The target is ribosome-binding factor A from a Bacillota bacterium.

Target sequence: MKQRALRISTVIKNVVSNLIQNEIRDPRIGFVSVSDVEVSGDLRLAKIYISPMGTDEEKQASMAGLESAKGMIRTAIGQAVKLKYTPEIQLIQDDSIARGSELLDLINKVTAPKEQEEEKE

Starting minibinder sequence: QRFSEAYFKRIERWLEEMEEFLEELEEALDEFEERGGDPEEIEELKDEVEEFRDFLAQNYDAFRRQRRLNRRRRRQ

Modelled complex:
């Protein structure tokens, strides 16, 4: 991965996290965190992964509120990064429970055959 | 920015569930490693579990900070 895209991703993550905590005043937005930022190789697209917390309804409301603030988010990014073009923004919901469950399932599958073979002791 | 006590309770339960997943991931990975699993798969899984641990730690820090702020506002 190019160091330039990684540096820009870090700056964007910090800018967006701060904006959500301190500046965006939309009551639909519950408790969220920015889990990751990925910037495309041509620096034209920034995927911002958001981890909303709560019920599915609360998560959906948080994402809707953040989507409404997309212009404010893009403006803050443009002010913080020095690029020819401010990247387009894509807000992506990051479901942390599903991630953990998938990892656990994968690990259990690779170990399960050995447990079933204990009968051969 | 002001969250109800019921909302904090729900988020706390959610974080506890995620911590349970982390504990299960770490135990399963230790077992896979002890049983001589494929070194490349072990390395990849370790990286993913570490990423999940970091993610969970960030969420816990944010939750604790927000709860302290909410309690201070109620006392003032």
């Amino acid at each position: 991965m190019k160091q330039r895209a990684l540096r820009i991703s870090t700056v964007i993550k910090n800018v967006v996290s701060n904006l959500i905590q301190n500046e965006i005043r939309d009551p639909r937005i519950g408790f969220v965190s920015v889990s990751d930022v990925e910037v495309s190789g041509d620096l034209r697209l920034a995927k911002i992964y958001i981890s909303p917390m709560g019920t599915d309804e609360e998560k959906q409301a948080s994402m809707a509120g953040l989507e409404s603030a997309k212009g404010m988010i893009r403006t803050a990014i443009g002010q913080a990064v020095k690029l020819k073009y401010t990247p387009e923004i894509q807000l992506i919901q990051d479901d942390s429970i599903a991630r953990g469950s998938e990892l656990l399932d994968l690990i259990n599958k690779v170990t399960a055959p050995k447990e079933q073979e204990e009968e051969k002791e | 920015q002001r969250f109800s006590e019921a909302y904090f309770k729900r988020i706390e339960r959610w974080l506890e569930e995620m911590e349970e997943f982390l504990e299960e991931l770490e135990e399963a990975l230790d077992e896979f490693e002890e049983r001589g699993g494929d070194p490349e798969e072990i390395e990849e899984l370790k990286d993913e579990v570490e990423e999940f641990r970091d993610f969970l730690a960030q969420n816990y820090d944010a939750f604790r900070r927000q709860r302290r702020l909410n309690r201070r506002r109620r006392r003032q």

All structures and outcomes described here are computed predictions, with no experimental testing behind them.

The first variant, Glu17Tyr, was predicted to bind about as tightly as the parent sequence. Glu17, in the binder's first helix, only grazed target Ile97, and tyrosine found no lasting partner. The ring apparently added nothing, and the mutation was not kept.

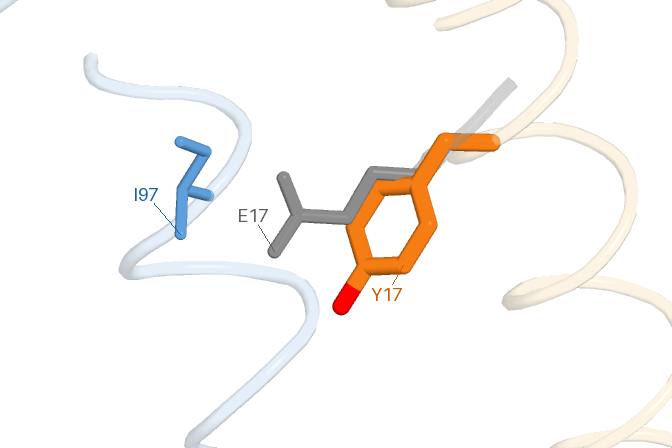
Glu17Tyr beside target Ile97, with the old side chain in gray, the new one in orange and target residues in blue. The close-ups each come from a single predicted structure, whose polar contacts are dashed; the description keeps to bonds found in a majority of the models.

Ile11Glu with Ala62Val weakened predicted binding. Ile11 had rested against target Phe31 and Met53, while Ala62, in the second helix, had no regular contact. The variant could not be placed reliably on the target. A charge against that hydrophobic pair is a likely cause, though the mutations were not separated.

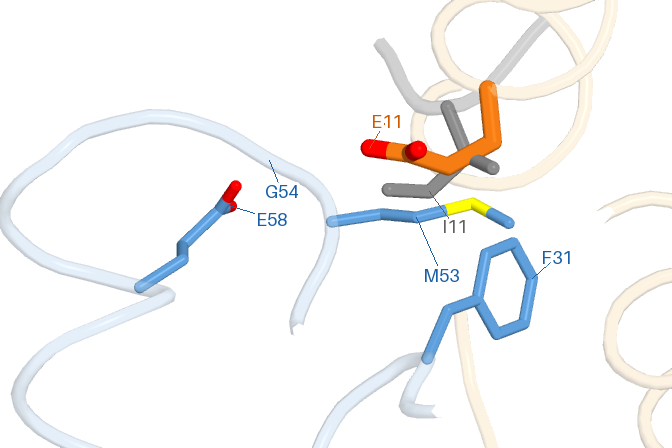
Ile11Glu with target Phe31, Met53, Gly54 and Glu58.

A variant combining Arg10Ile, Ile11Leu and Phe52Ala was also predicted to bind more weakly, and its position was uncertain. It gave up Arg10's salt bridge to target Glu58, reshaped the side chain facing target Phe31 and Met53, and removed the ring covering target Gly100. Any of these could have mattered.

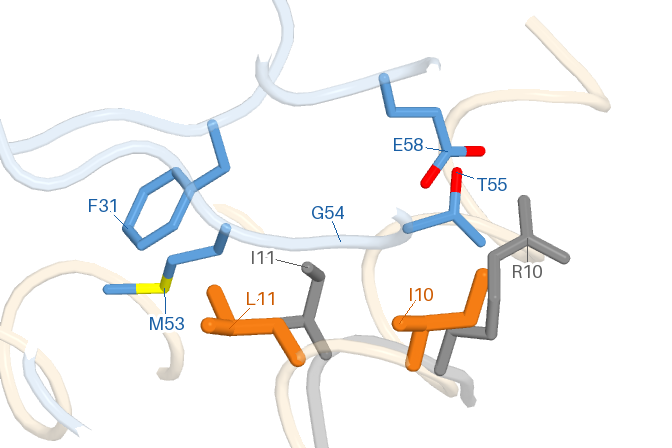
Ile11Leu and Arg10Ile, overlaid on the earlier pose, with target Phe31, Met53 and Glu58.

Arg35Glu left predicted binding essentially unchanged. Arg35, at the end of the first helix, had lain against target Lys114, and glutamate formed no persistent contact despite its complementary charge. This suggested that the arginine contributed little, and the parent sequence was retained.

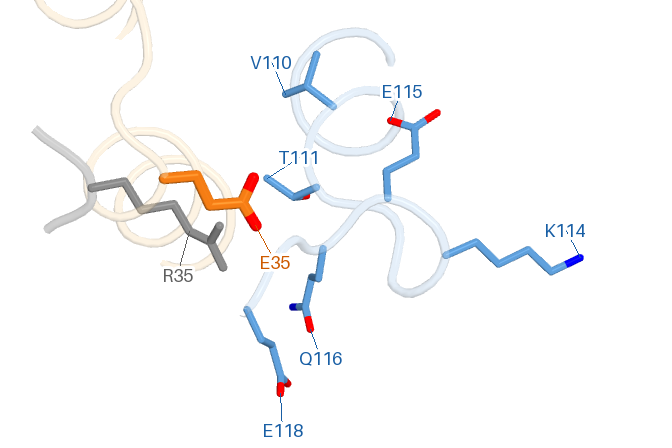
Arg35Glu near target Thr111, Lys114 and Glu115.

With Leu29Tyr, the binder was expected to bind more weakly. Leu29 had only brushed target Ile107, and the variant yielded no dependable model of the complex. So marginal a contact does not explain the result, although a bulky ring might have disturbed the packing between the binder's helices.

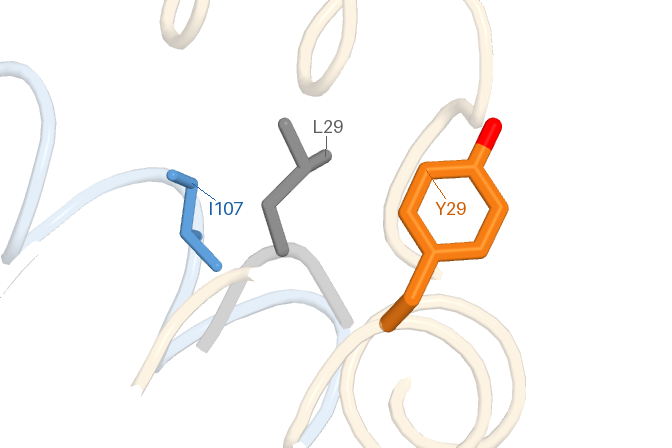
Leu29Tyr, overlaid on the earlier pose, beside target Ile107.

Ile11Tyr lowered predicted affinity. The isoleucine's contacts with target Phe31 and Met53 gave way to an unresolved binding mode. Because this mutation stood alone, it showed that position 11 was sensitive, probably because the site suited the compact, branched shape of isoleucine.

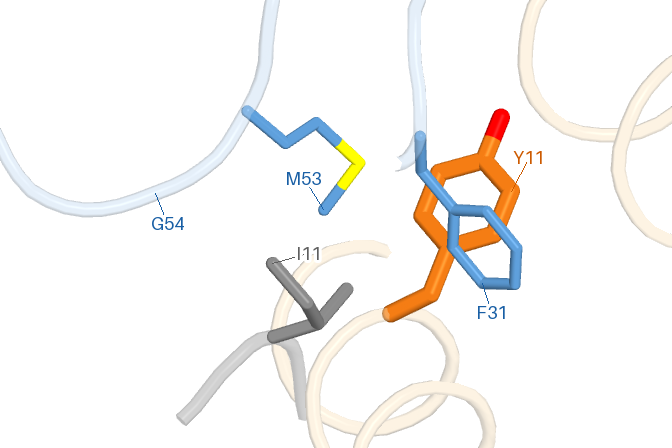
Ile11Tyr with target Phe31, Met53 and Gly54.

For Glu24Met, predicted binding was about level with the parent sequence. Glu24 had leaned on target Leu104, which methionine hardly reached. Extra hydrophobicity seemed to bring no benefit without closer packing, and the mutation was dropped.

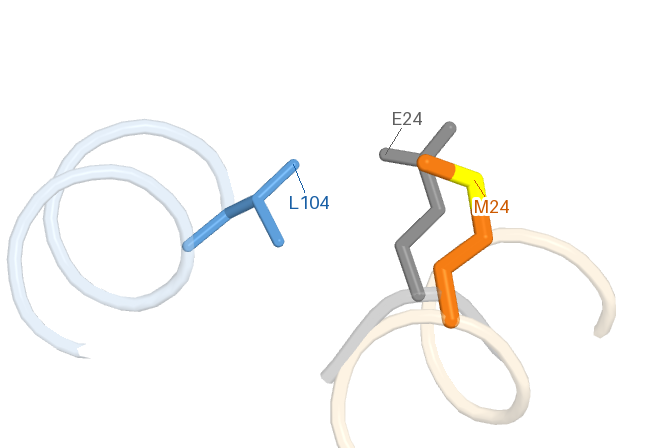
Glu24Met beside target Leu104.

Together, Phe3Leu, Ile11Met and Phe63Tyr gave a variant predicted to bind more weakly, with no trustworthy placement. All three original residues had gathered around one target loop: Phe3 at Gly30, and Ile11 and Phe63 at Phe31. The cause could not be isolated, but every replacement of Ile11 had now accompanied a loss.

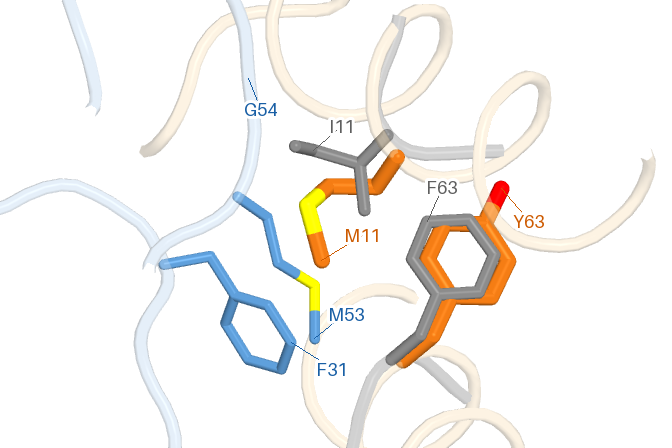
Ile11Met and Phe63Tyr, overlaid on the earlier pose, with target Phe31 and Met53.

Ala62Arg was likewise predicted to bind more weakly. Alanine had made no consistent contact, and the arginine variant did not settle into a clear orientation. Position 62 lay near target Phe31, where a long, charged side chain may have been hard to accommodate.

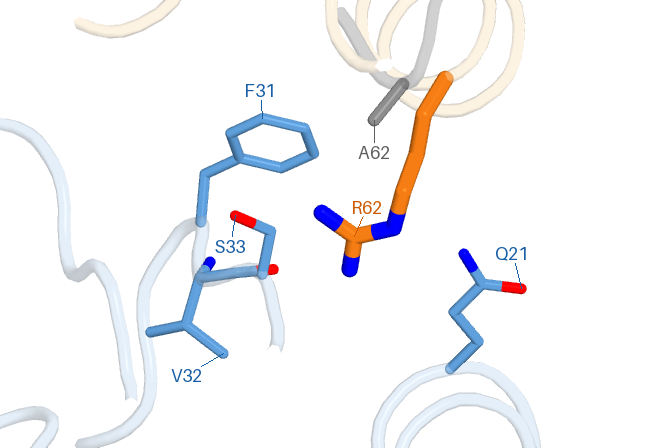
Ala62Arg, overlaid on the earlier pose, near target Gln21, Phe31 and Ser33.

Phe21Leu was predicted to bind far more tightly. Phenylalanine, midway along the first helix, had engaged only target Ile97, whereas leucine also reached target Gly100, Ser101 and Leu104. Small residues such as glycine and serine leave a shallow hollow on a helix, which leucine probably fitted better than a rigid ring. Although binder Met18 and Asn59 lost contacts with target Ser96 and Met53, respectively, this variant became the parent sequence.

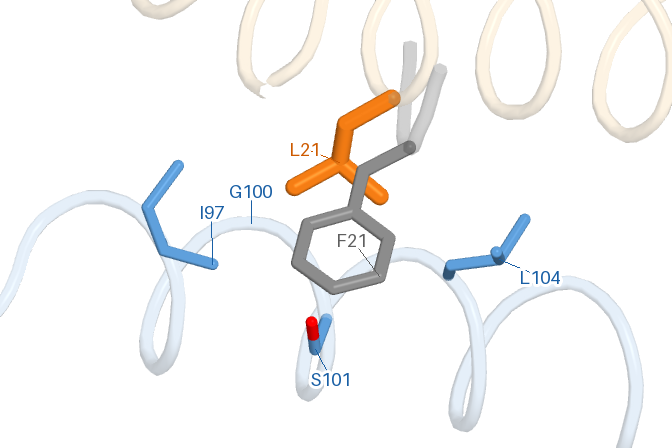
Phe21Leu with target Ile97, Gly100, Ser101 and Leu104.

Predicted binding became much weaker with Arg35Pro. In the new parent sequence, Arg35 donated a hydrogen bond to the backbone of target Thr111. Proline made no lasting contact, and binder Glu31 also lost its hold on Thr111. Since glutamate had been tolerated here, proline's distortion of the helix end is a likelier explanation than the missing arginine.

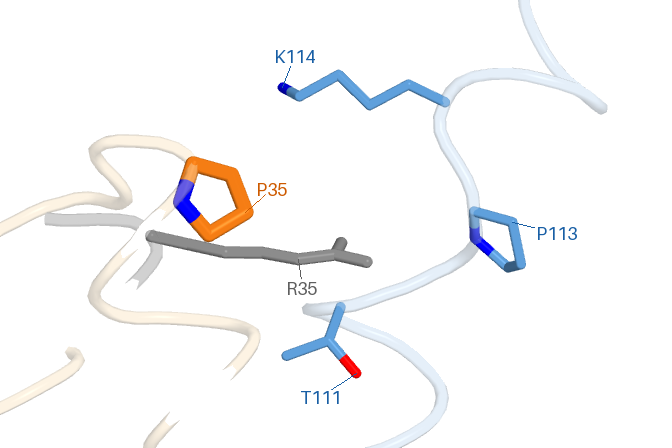
Arg35Pro near target Thr111, Pro113 and Lys114.

The pair Ala28Leu and Phe32Leu was also predicted to bind much more weakly. Both positions kept their target partners, Ile107 for residue 28 and Val110 and Thr111 for residue 32. New contacts appeared elsewhere, but binder Leu21 lost target Ser101 and binder Glu31 lost target Thr111. Added bulk at 28 or a smaller surface at 32 may have shifted the helix, though the contacts do not settle the cause.

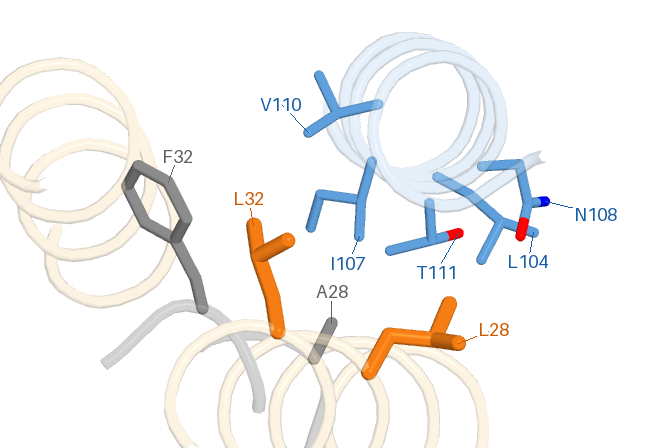
Ala28Leu and Phe32Leu with target Ile107, Val110 and Thr111.

Glu48Gly with Tyr60Trp reduced predicted affinity. Glu48, in the second helix, had lain across target Leu103, and glycine kept only a trace of that contact. Neither aromatic residue at 60 engaged the target. Lost packing and glycine's low helix propensity are plausible reasons, but an indirect effect of tryptophan remained possible.

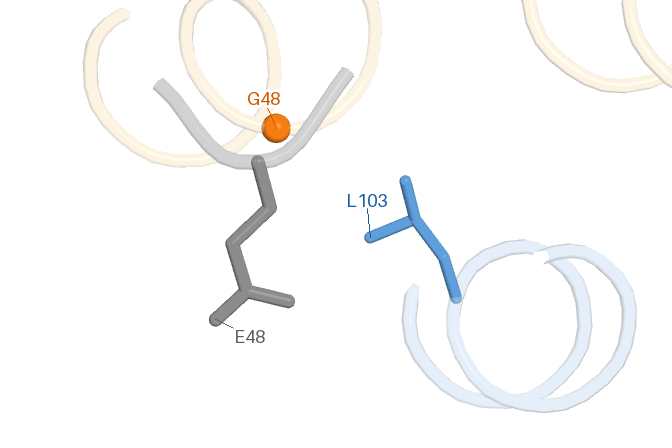
Glu48Gly beside target Leu103.

The variant carrying Glu31Asp, Glu48Ala and Phe52Ala was predicted to bind far more weakly and could not be positioned with confidence. These mutations shortened the side chains that had met target Thr111, Leu103 and Gly100, respectively. Together they probably stripped too much cover from that target helix.

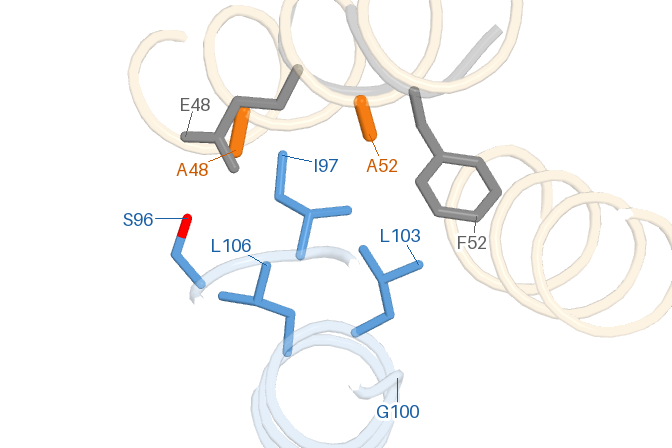
Phe52Ala and Glu48Ala with target Ser96, Gly100 and Leu103.

Trp14Phe with Leu21Gln caused a large drop in predicted affinity. Trp14 had spanned target Phe31, Met53 and Ile97, but phenylalanine reached only Met53. The binder's new glutamine stayed against target Gly100 and hydrogen-bonded to target Ser101 and the Ile97 backbone, while losing Leu104. These polar bonds apparently did not make up for the hydrophobic packing lost across both positions.

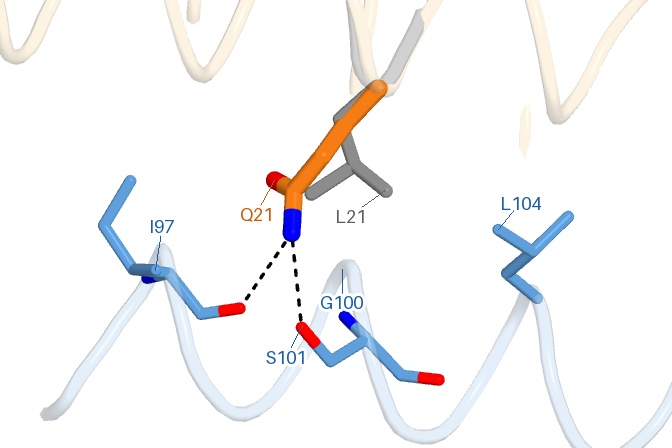
Leu21Gln with target Ile97, Gly100, Ser101 and Leu104.

Phe52Tyr was predicted to bind more tightly. The ring still covered target Gly100, and the added hydroxyl hydrogen-bonded to the backbone of target Ser96. Gaining a polar bond while preserving the ring's packing probably explains the improvement, which came despite binder Phe3 losing target Phe31. The mutation joined the parent sequence.

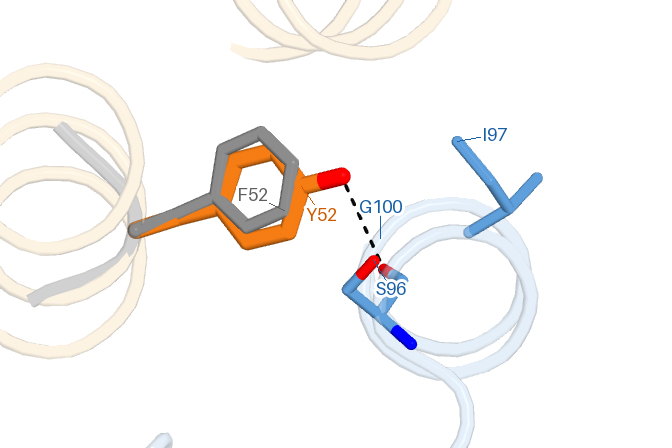
Phe52Tyr with target Ser96, Ile97 and Gly100.

Adding Arg35Leu and Ala62Ile tightened predicted binding. Ala62 by then touched target Phe31, and isoleucine extended the contact to target Gln21, plausibly filling spare room without the charge of arginine. Residue 35 met the target only lightly before and after. Elsewhere, binder Phe3 regained target Phe31, binder Tyr52 reached target Arg99, and binder Arg73 no longer sat near the like-charged target Arg25. Both mutations were carried forward, their separate contributions unknown.

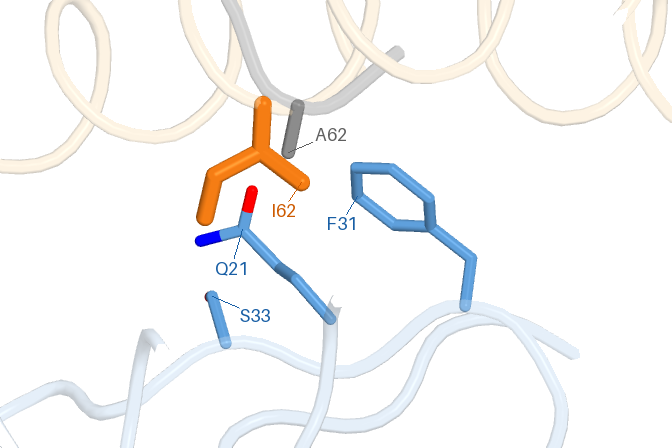
Ala62Ile with target Gln21, Phe31 and Ser33.

The Glu17Phe variant was expected to bind more weakly than the parent sequence. Glu17 now rested on target Ile97, which phenylalanine only skimmed. Binder Phe55 also lost target Ser51, and binder Arg2 came close to target Arg25, a potential repulsion. As with tyrosine earlier, a ring here seemed unable to make use of Ile97.

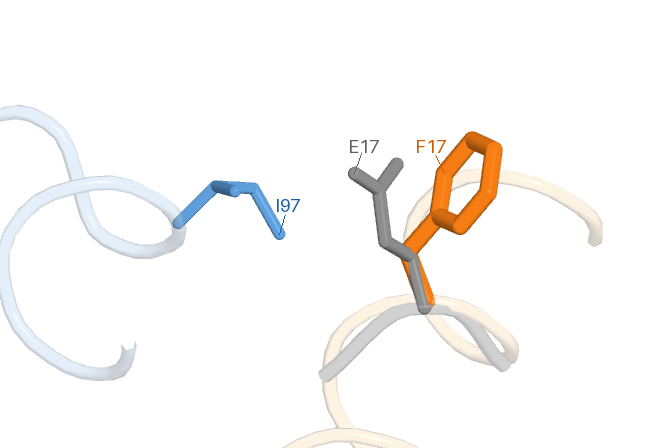
Glu17Phe beside target Ile97.

Glu31Lys, Asp61Arg and Gln66Glu together were predicted to bind more tightly. Lys31 preserved the contact with target Thr111 and added packing and a salt bridge with target Glu115. Nearby, binder Leu35 settled against target Lys114 and Glu115. Residue 61 made no regular contact in either form, and Glu66 lost glutamine's faint touch on target Gln21. The new charge pair is the most direct explanation, but it was not tested alone. All three mutations were kept.

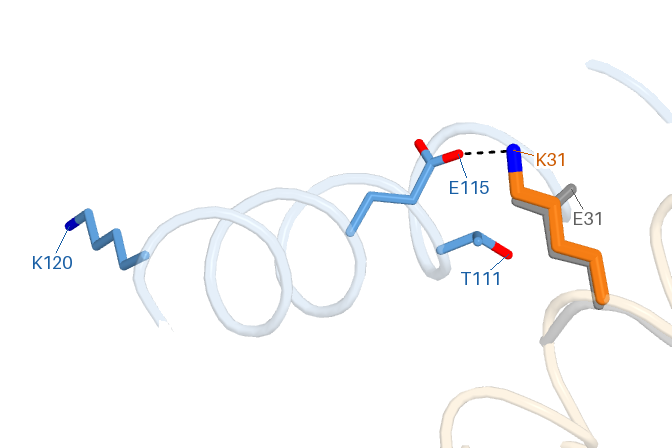
Glu31Lys with target Thr111, Glu115 and Lys120.

That variant was the best overall and was predicted to bind far more tightly than the starting design, with a confidently modelled interface. It carried Phe21Leu, Glu31Lys, Arg35Leu, Phe52Tyr, Asp61Arg, Ala62Ile and Gln66Glu.

Final sequence: QRFSEAYFKRIERWLEEMEELLEELEEALDKFEELGGDPEEIEELKDEVEEYRDFLAQNYRIFRRERRLNRRRRRQ

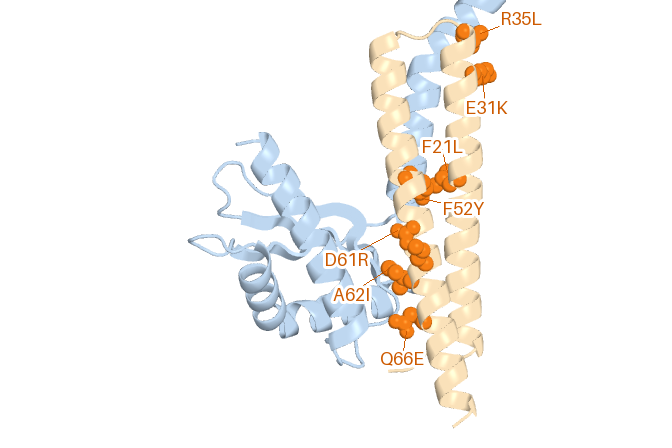
The final complex, with the target in pale blue, the binder in pale orange and side chains that differ from the start as orange spheres.

The predictions favor a binder that covers two neighboring target surfaces with well-fitted, largely hydrophobic side chains. At target Phe31 and Met53, they favor keeping binder Ile11, flanked by the rings of Phe3, Tyr7 and Phe63, with Ile62 alongside and Trp14 bridging to target Ile97. Along the target helix running from Ser96, the clearest preferences are leucine at binder position 21, over target Gly100 and Ser101, and tyrosine at 52, which combines packing with a backbone hydrogen bond. Further along, the best design retained a small Ala28 against target Ile107, an aromatic Phe32 against target Val110 and Thr111, and Glu48 across target Leu103. At the edges, it paired binder Arg10 and Lys31 with target Glu58 and Glu115.

The predictions argue against tyrosine at binder positions 11 and 29, phenylalanine at 17 or 21, proline at 35 and arginine at 62. On the less direct evidence of combined mutations, they also discourage other replacements of Ile11, a polar residue at 21, enlarging Ala28, and shrinking the side chains at 14, 32, 48 and 52.